Fitting an antibody Fv to a Chloroflexota cupin

How do you hold a surface that mixes greasy side chains, histidines and charges, spread over both strands and loops? That is the problem posed by this cupin type-2 domain-containing protein from Chloroflexota. A binder has to cover the nonpolar parts without burying polar groups that have no partner. The structures here are models, so read every effect on binding as a prediction, not a measurement.

Target: MKVFHLPESVKFDQHRPHAEPLHVDKMGRVLLFGLRPGQTVAEHSAPSSPVYIVVLSGKGIFTGGDGIEHVLGPGAMLVINPDESHAIRALEDALTFVAILHGSPWS

Starting Fv: VH: EVQLVESGAEVKKPGASVKVSCKASGYSFTDHGITWVRQAPGQGLEWMGWITDEYNITNYAQRLQGRVTMTTDTSTSTAYMELRSLRSDDTAVYYCARLHSDSDDDDDLLFDPWGQGTLVTVSS VL: DIQMTQSPSSLSASVGDRVTITCRASQSIDNDLNWYQQKPGKAPKLLISAANKLQSGVPSRFSGSGSGTDFTLTISSLQPDDFATYYCQQTYDIEFTFGQGTKLEIK

In silico complex, binder last:
């Protein structure tokens, strides 16, 4: 059993979003994202897995495959479908969220 | 044919930085990861870290944290490893390798193929 | 991190001998273990993945066994081409550590 206290585990980078791999194995990956204000996760997709996201702090714009922008804050949860294009941008506060995916990042 | 070709040998002084390149060909570069492994003269293999194109995830060996940065340039199918604040014990051959899973029957994790290696010598 | 300990550190053997090299993990790694061969001046070559899966083009005299913490690489009938250093590697945790290596000298 691994225990993470997520506020203390978040990390940030000055120039780009930081994705911290809290757990990675052949069954799944758990990523902790820290975005400084205005930072973006550029549009991409996860071809073999849904992406389960729980917003922890701050507000961000989350955009899925339909291009509709959702402003989400703490307590929001979303599911991104396999192969669904998505993008994320932090607003005026630092944005932190957990992302969970099936399988390893190399499969 | 899948190939990884690394940049040429380098000689550096202590305190400098080095950036080794690894150009990939023969596969879709964004589909797989790149890992870096070094080998000091007469010594074994030491894993340094990996990078994937998915969310720009990087993971570095704990003893290299703060000194290493791994990046990719998708437009040239090239991975980079930069090691800062060099010391004499950083003298090694630096290998890149493709990090992937066999897609057919297994979730096994493979370092294959490897680059030819880049000798970095750190001396006063 | 997970430490991998190989035994022996070196050995000498004759052509035709059966050779075994062992690798011990500091914790259970299930079957997430690879074996590599490295000849002087060359990059390592993957021989076996998932403890016992022989890679394409690798001679059938090579075999791997084990699970959990104890693993073995076996060469059933040593050939002159098998002079090399052999490494085990765990792929269970996200820090993919190697054993210290076993140098095989052919006499």
């Amino acid at each position: 059993m691994k225990v993470f206290h997520l506020p203390e585990s978040v990390k940030f980078d000055q120039h780009r979003p930081h994705a911290e791999p809290l757990h990675v194995d052949k069954m799944g990956r758990v990523l902790l994202f820290g975005l400084r204000p205005g930072q973006t996760v550029a549009e991409h997709s996860a071809p073999s897995s849904p992406v389960y996201i729980v917003v922890l702090s701050g507000k961000g714009i989350f955009t899925g495959g339909d291009g509709i922008e959702h402003v989400l804050g703490p307590g929001a949860m979303l599911v991104i479908n396999p192969d669904e294009s998505h993008a994320i941008r932090a607003l005026e506060d630092a944005l932190t969220f957990v992302a969970i995916l099936h399988g390893s990042p190399w499969s | 044919e899948v190939q990884l070709v690394e940049s040429g040998a380098e000689v550096k002084k202590p305190g400098a930085s080095v950036k080794v390149s690894c150009k990939a060909s023969g596969y879709s570069f964004t589909d797989h990861g790149i890992t870096w492994v070094r080998q000091a003269p007469g010594q074994g293999l030491e894993w340094m870290g990996w990078i994937t194109d998915e969310y720009n995830i990087t993971n570095y060996a704990q003893r290299l944290q703060g000194r290493v940065t791994m990046t990719t340039d998708t437009s040239t199918s090239t991975a980079y490893m930069e090691l800062r604040s060099l010391r004499s014990d950083d003298t090694a051959v630096y290998y890149c390798a493709r990090l992937h899973s066999d897609s057919d029957d297994d979730d096994d994790l493979l370092f294959d193929p490897w680059g030819q290696g880049t000798l970095v010598t750190v001396s006063s | 991190d997970i430490q991998m300990t190989q035994s022996p550190s070196s050995l000498s053997a004759s052509v035709g001998d059966r050779v075994t090299i062992t690798c011990r993990a500091s914790q259970s790694i299930d079957n997430d273990l690879n074996w590599y061969q490295q000849k002087p001046g060359k990059a390592p070559k993957l021989l076996i993945s998932a403890a016992n899966k022989l890679q394409s083009g690798v001679p059938s005299r090579f075999s791997g066994s084990g699970s959990g913490t104890d693993f073995t690489l076996t060469i059933s009938s040593l050939q002159p081409d098998d002079f090399a250093t052999y490494y085990c590697q765990q792929t269970y945790d996200i820090e993919f550590t190697f054993g210290q290596g076993t140098k095989l000298e052919i006499k």

Numbering is sequential along each chain, not Kabat. Antibody residues carry a VH or VL label, and unlabelled residues are the target's.

At the start, VH Tyr55 sits among Leu31, Phe33, Val41, His44, His86 and Leu101. The target's Trp106 is surrounded by VH Trp50, VH Thr52, VH Leu99, VH Leu109 and VL Phe96. Salt bridges join VH Glu54 to Arg29 and VL Asp32 to Lys26. Each mutant is built on, and compared with, the best design so far.

1. VH Y55F with VL T91D. VH Tyr55 fills its pocket and hydrogen bonds to His86, while VL Thr91 has no steady target contact. The pair is predicted to be very damaging and is dropped. No reliable pose emerges. Phenylalanine lacks the hydroxyl that could pair with His86, but the new aspartate might equally disturb the antibody's own loops.

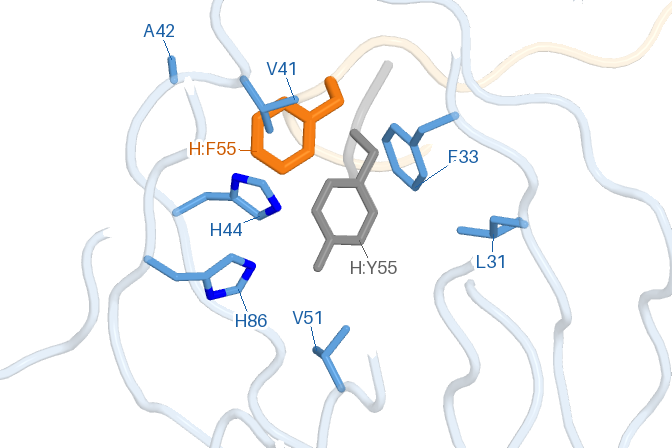
VH Y55F laid onto the earlier pose near Leu31, Phe33, His44 and His86, with the old side chain gray, the new one orange and target residues blue. Throughout, dashed lines are the polar contacts of just the one model drawn; the text follows the consensus of the predictions, so the two can differ.

2. VH D31R with VL D93T. Neither aspartate has a steady partner on the target. Computed binding is essentially unchanged, so the starting design stays. VH Arg31 only grazes Pro47, Pro105 and Trp106, and VL Thr93 makes no lasting contact. VL Ile94 gains Trp106 while VH Ser101 loses Ser107, plausibly an even trade.

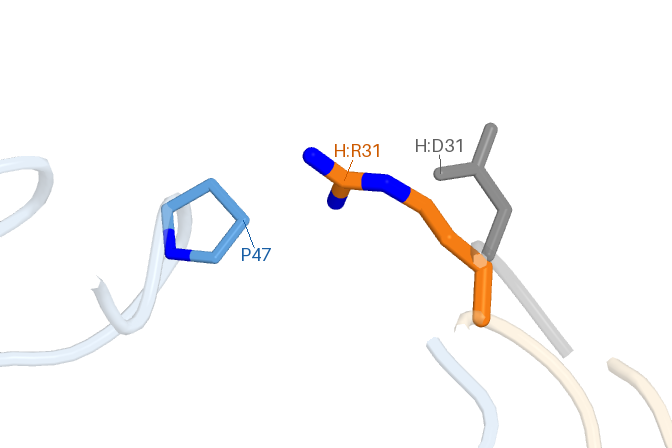
VH D31R beside Pro47.

3. VH E54L with VL T91D. VH Glu54 forms the salt bridge to Arg29, and VL Thr91 has no regular partner. Computed binding goes down sharply, and neither mutation is kept. The complex cannot be modeled with confidence. Leucine cannot balance the arginine's charge, although VL T91D, shared with the first mutant, could account for both results.

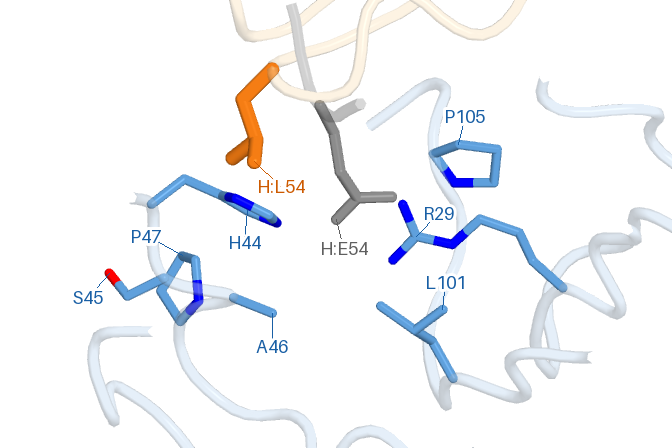
VH E54L with Arg29, His44 and Pro47.

4. VH L99Y with VL F96N. Both original side chains pack against Trp106. This is expected to reduce affinity greatly and is set aside. With no trustworthy pose, I can only infer that tyrosine crowds the indole from one side while asparagine removes nonpolar cover from another.

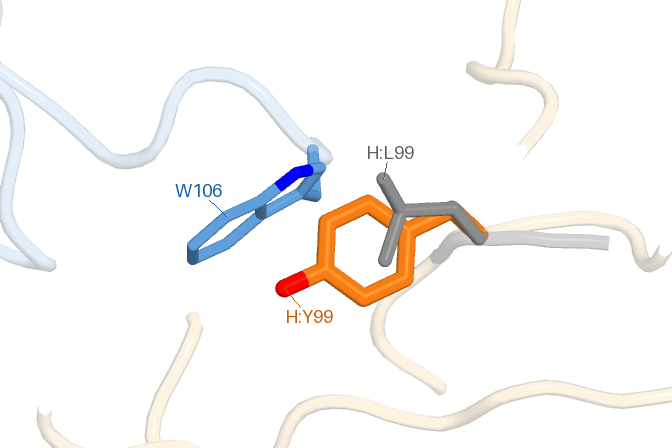
VH L99Y next to Trp106.

5. VH L99R with VL F96H. The same two contacts with Trp106 are replaced. This combination is predicted to be severely harmful, so the start remains the best design so far. Again the docking is uncertain. Charged and polar groups are probably costly to bury in this greasy enclosure.

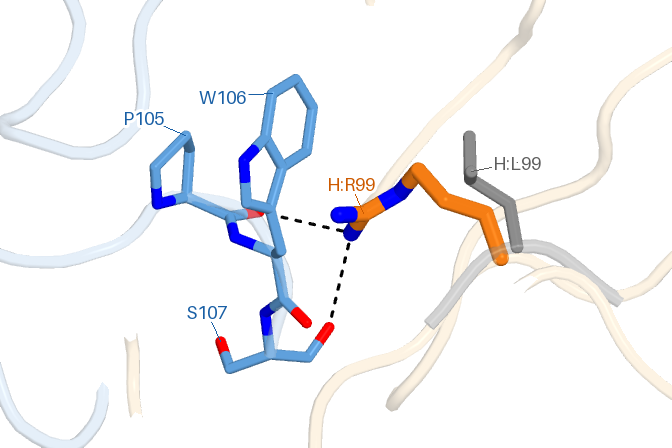
VH L99R with Pro105, Trp106 and Ser107.

6. VH T58I with VH L99Y. VH Thr58 brushes Pro21, and VH Leu99 lies against Trp106. The mutant is predicted to diminish binding drastically and is discarded. It gives no dependable pose even with VL Phe96 intact. That adds to the suspicion that tyrosine is too bulky at VH 99, though VH T58I is never tested separately.

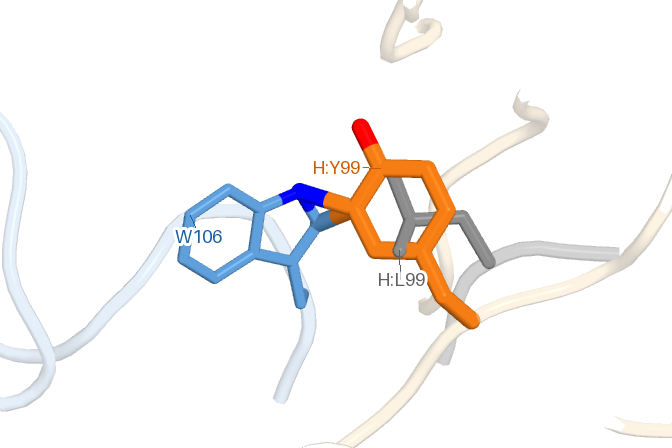
VH L99Y beside Trp106.

7. VH L99I with VL Y92A. VH Leu99 packs on Trp106, while VL Tyr92 just reaches Val24. Computed binding goes up, and both mutations are carried forward. VH Ile99 still meets Trp106, VL Ala92 still skims Val24, and VH Ser101 loosens its contact with Ser107. These contacts don't explain the gain. Isoleucine does preserve leucine's size and nonpolar character, which may be why it fits.

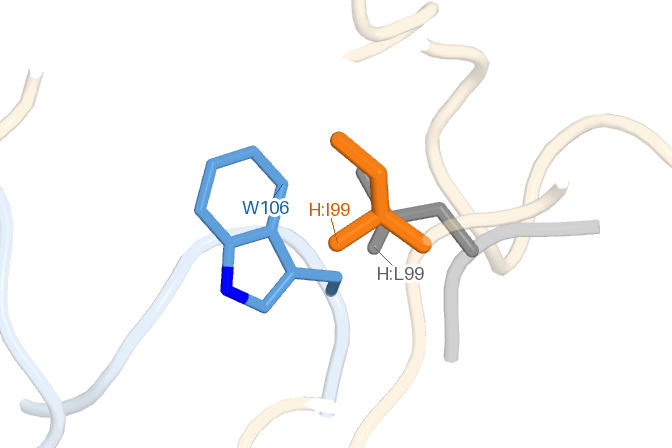
VH L99I against Trp106.

8. VH N59K with VH S101V. VH Asn59 rests on Pro21, and VH Ser101 has only glancing contact with Trp106 and Ser107. Together they are expected to enhance affinity, making this the best design so far. VH Lys59 keeps Pro21, VH Val101 now packs against Trp106 and Ser107, and VL Ile94 picks up His23. Extra nonpolar cover for the tryptophan is a likely contributor, but the lysine may share the credit.

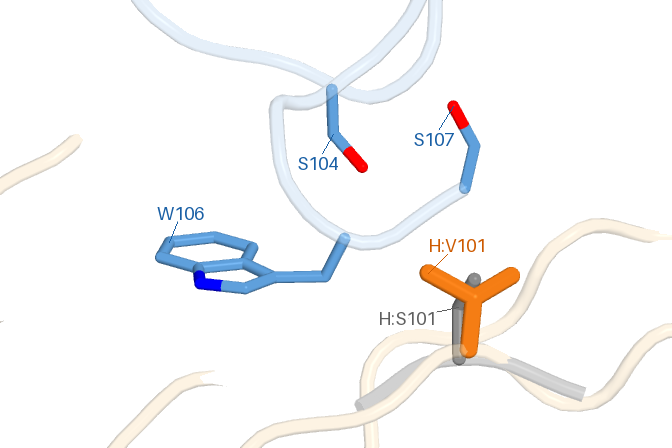
VH S101V with Ser104, Trp106 and Ser107.

9. VH G33S with VL F96I. VH Gly33 lies at the fringe of Trp106, and VL Phe96 packs on it. The pair is predicted to be harmful and is not retained. VH Ser33 reaches Trp106, but VL Ile96 makes no steady contact. VH Thr52 also loses Trp106, VH Trp50 loses Val24, and a salt bridge from VL Asp93 to Lys2 disappears. The serine apparently cannot make up for the missing ring, and may itself nudge the indole.

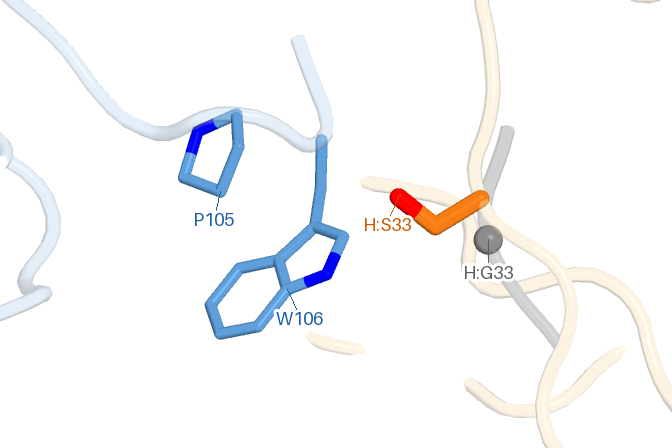
VH G33S near Pro105 and Trp106.

10. VH W50Y with VH L109I. VH Trp50 spans Pro21, Val24 and Trp106, and VH Leu109 also touches Trp106. Computed binding falls steeply, so both originals stay. No convincing pose is found. These substitutions look conservative, but a smaller ring and a shifted branch point could together spoil a close fit.

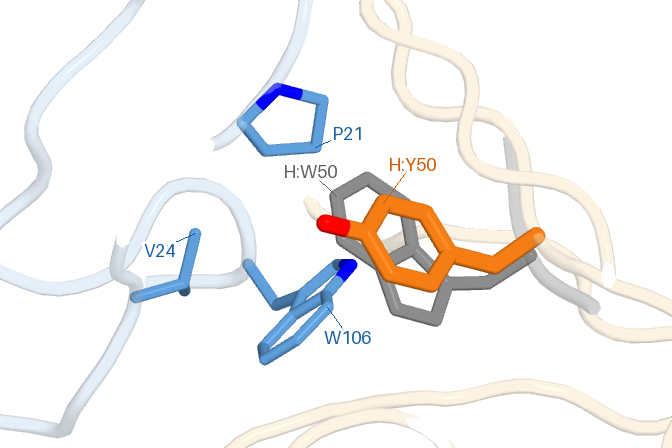
VH W50Y with Pro21, Val24 and Trp106.

11. VH I99K with VH D106L. VH Ile99 contacts Trp106, while VH Asp106 sits at the edge of Lys26. The changes are predicted to be highly damaging and are dropped. The binding mode is unresolved. As with arginine earlier, burying a charge at VH 99 is a plausible cause, and removing an acid near Lys26 may add to it.

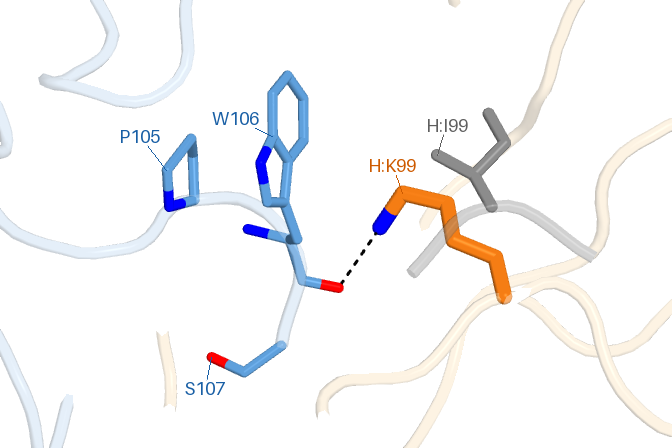
VH I99K with Pro105, Trp106 and Ser107.

12. VH H32Y with VH Y55D. VH His32 grazes Trp106, while VH Tyr55 packs on Leu31, Phe33, Val41 and His44 and hydrogen bonds to His86. This mutant is expected to reduce affinity and is not kept. VH Tyr32 remains peripheral, VH Asp55 finds no steady partner, and VH Glu54 loses Arg29. VH Ile57 gains Ala19, and VH Val101 gains a backbone hydrogen bond to Trp106. Those seem too little to offset a vacated pocket, which a short, charged side chain is ill suited to fill.

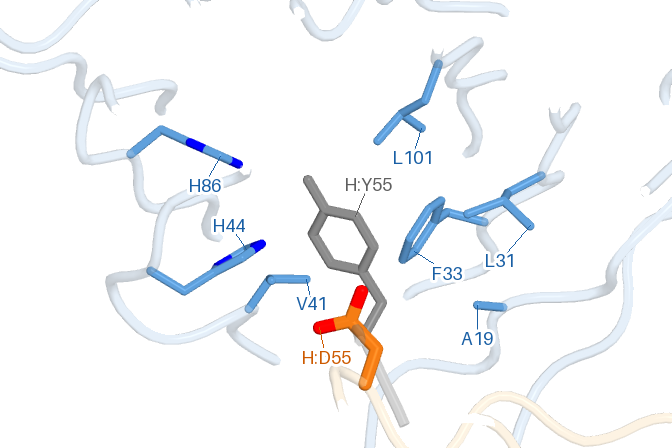
VH Y55D with Leu31, Phe33, Val41, His44 and His86.

13. VL I94W with VL F96V. VL Ile94 lies on His23 and Val24, and VL Phe96 on Trp106. Computed binding goes down, leaving the eighth mutant as the best design so far. VL Trp94 covers Pro21 and Val24, but VL Val96 loses steady contact with the target. Like isoleucine, valine seems too short to reach Trp106 from here.

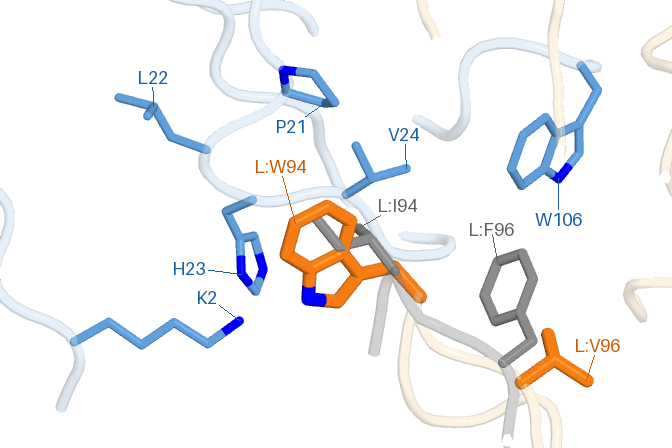
VL I94W and VL F96V with Pro21, His23, Val24 and Trp106.

14. VH D31R with VL D93T, the second mutant's pair on the current background. Here VH Asp31 skims Trp106 and VL Asp93 forms a salt bridge with Lys2. This time the pair is predicted to boost binding, and it is carried forward. VH Arg31 lightly touches Pro47, Pro105, Trp106 and Ser107, and VH Thr58 gains a backbone hydrogen bond to Ala19. Against that, the Lys2 bridge goes, as do the VL Asp32 bridge to Lys26, VH Trp50's contact with Val24 and VH Thr52's with Trp106. The contacts give no clear reason for the gain, but the same mutations evidently can fare differently in a new context.

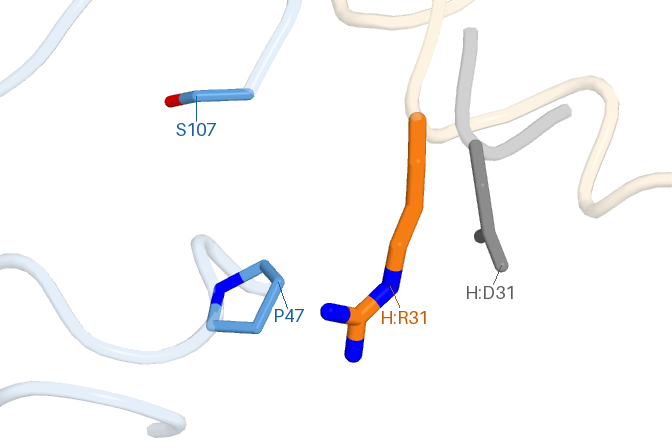
VH D31R near Pro47 and Ser107.

15. VH V101P with VH L109D. VH Val101 packs on Trp106 and Ser107 and makes a backbone hydrogen bond to Trp106, which VH Leu109 also contacts. The pair is predicted to diminish binding and is dropped. The pose shifts. Both new residues touch Trp106, and VH Asp109 hydrogen bonds to it, but VH Pro101, which has no backbone NH, loses the backbone bond. VH Trp50 trades Pro21 for Val24 and Pro105, VH Thr52 regains Trp106, and the hydrogen bonds to His86 and Ala19 break. One new polar contact probably cannot repay those losses.

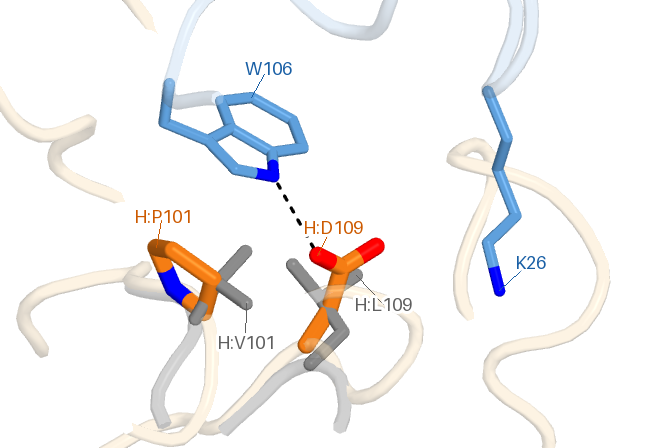
VH V101P and VH L109D with Lys26 and Trp106, the old binder laid onto the new pose.

The best design overall is the fourteenth mutant, carrying VH D31R, N59K, L99I and S101V plus VL Y92A and D93T. Its interface is modeled confidently, and it is predicted to bind far better than the start.

Final Fv: VH: EVQLVESGAEVKKPGASVKVSCKASGYSFTRHGITWVRQAPGQGLEWMGWITDEYNITKYAQRLQGRVTMTTDTSTSTAYMELRSLRSDDTAVYYCARIHVDSDDDDDLLFDPWGQGTLVTVSS VL: DIQMTQSPSSLSASVGDRVTITCRASQSIDNDLNWYQQKPGKAPKLLISAANKLQSGVPSRFSGSGSGTDFTLTISSLQPDDFATYYCQQTATIEFTFGQGTKLEIK

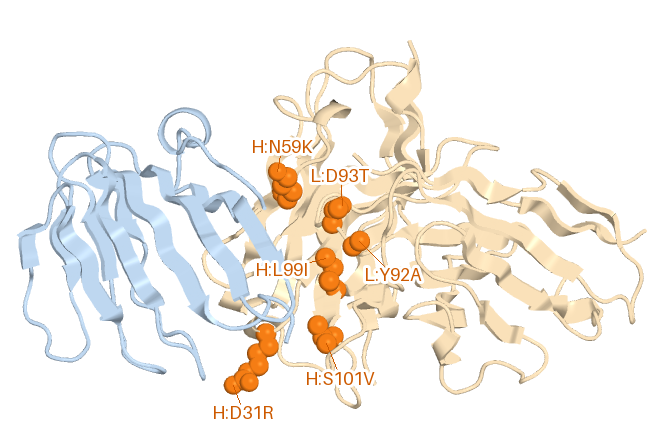
The final complex, with the target pale blue, the binder pale orange and side chains that differ from the start as orange spheres.

So what does this target want? Every mutation came paired with another, so single-position preferences are inferences. The predictions favor a snug nonpolar enclosure for Trp106: tryptophan at VH 50, a medium aliphatic residue at VH 99, valine at VH 101, leucine at VH 109 and phenylalanine at VL 96. They also favor tyrosine at VH 55, filling the Leu31 and Phe33 pocket and bonding to His86. Around these anchors, the final model places VH Ile57 and VL Ile94 on Pro21 and pairs the VH Thr58 backbone with Ala19. It matches charges too: VH Glu54 with Arg29, VH Lys59 with Glu20 and VH Asp107 with Lys26.

The predictions argue against bulk or charge at VH 99, smaller or polar residues at VL 96, proline at VH 101 together with aspartate at VH 109, and aspartate at VL 91. They also favor leaving VH Glu54 and VH Tyr55 alone.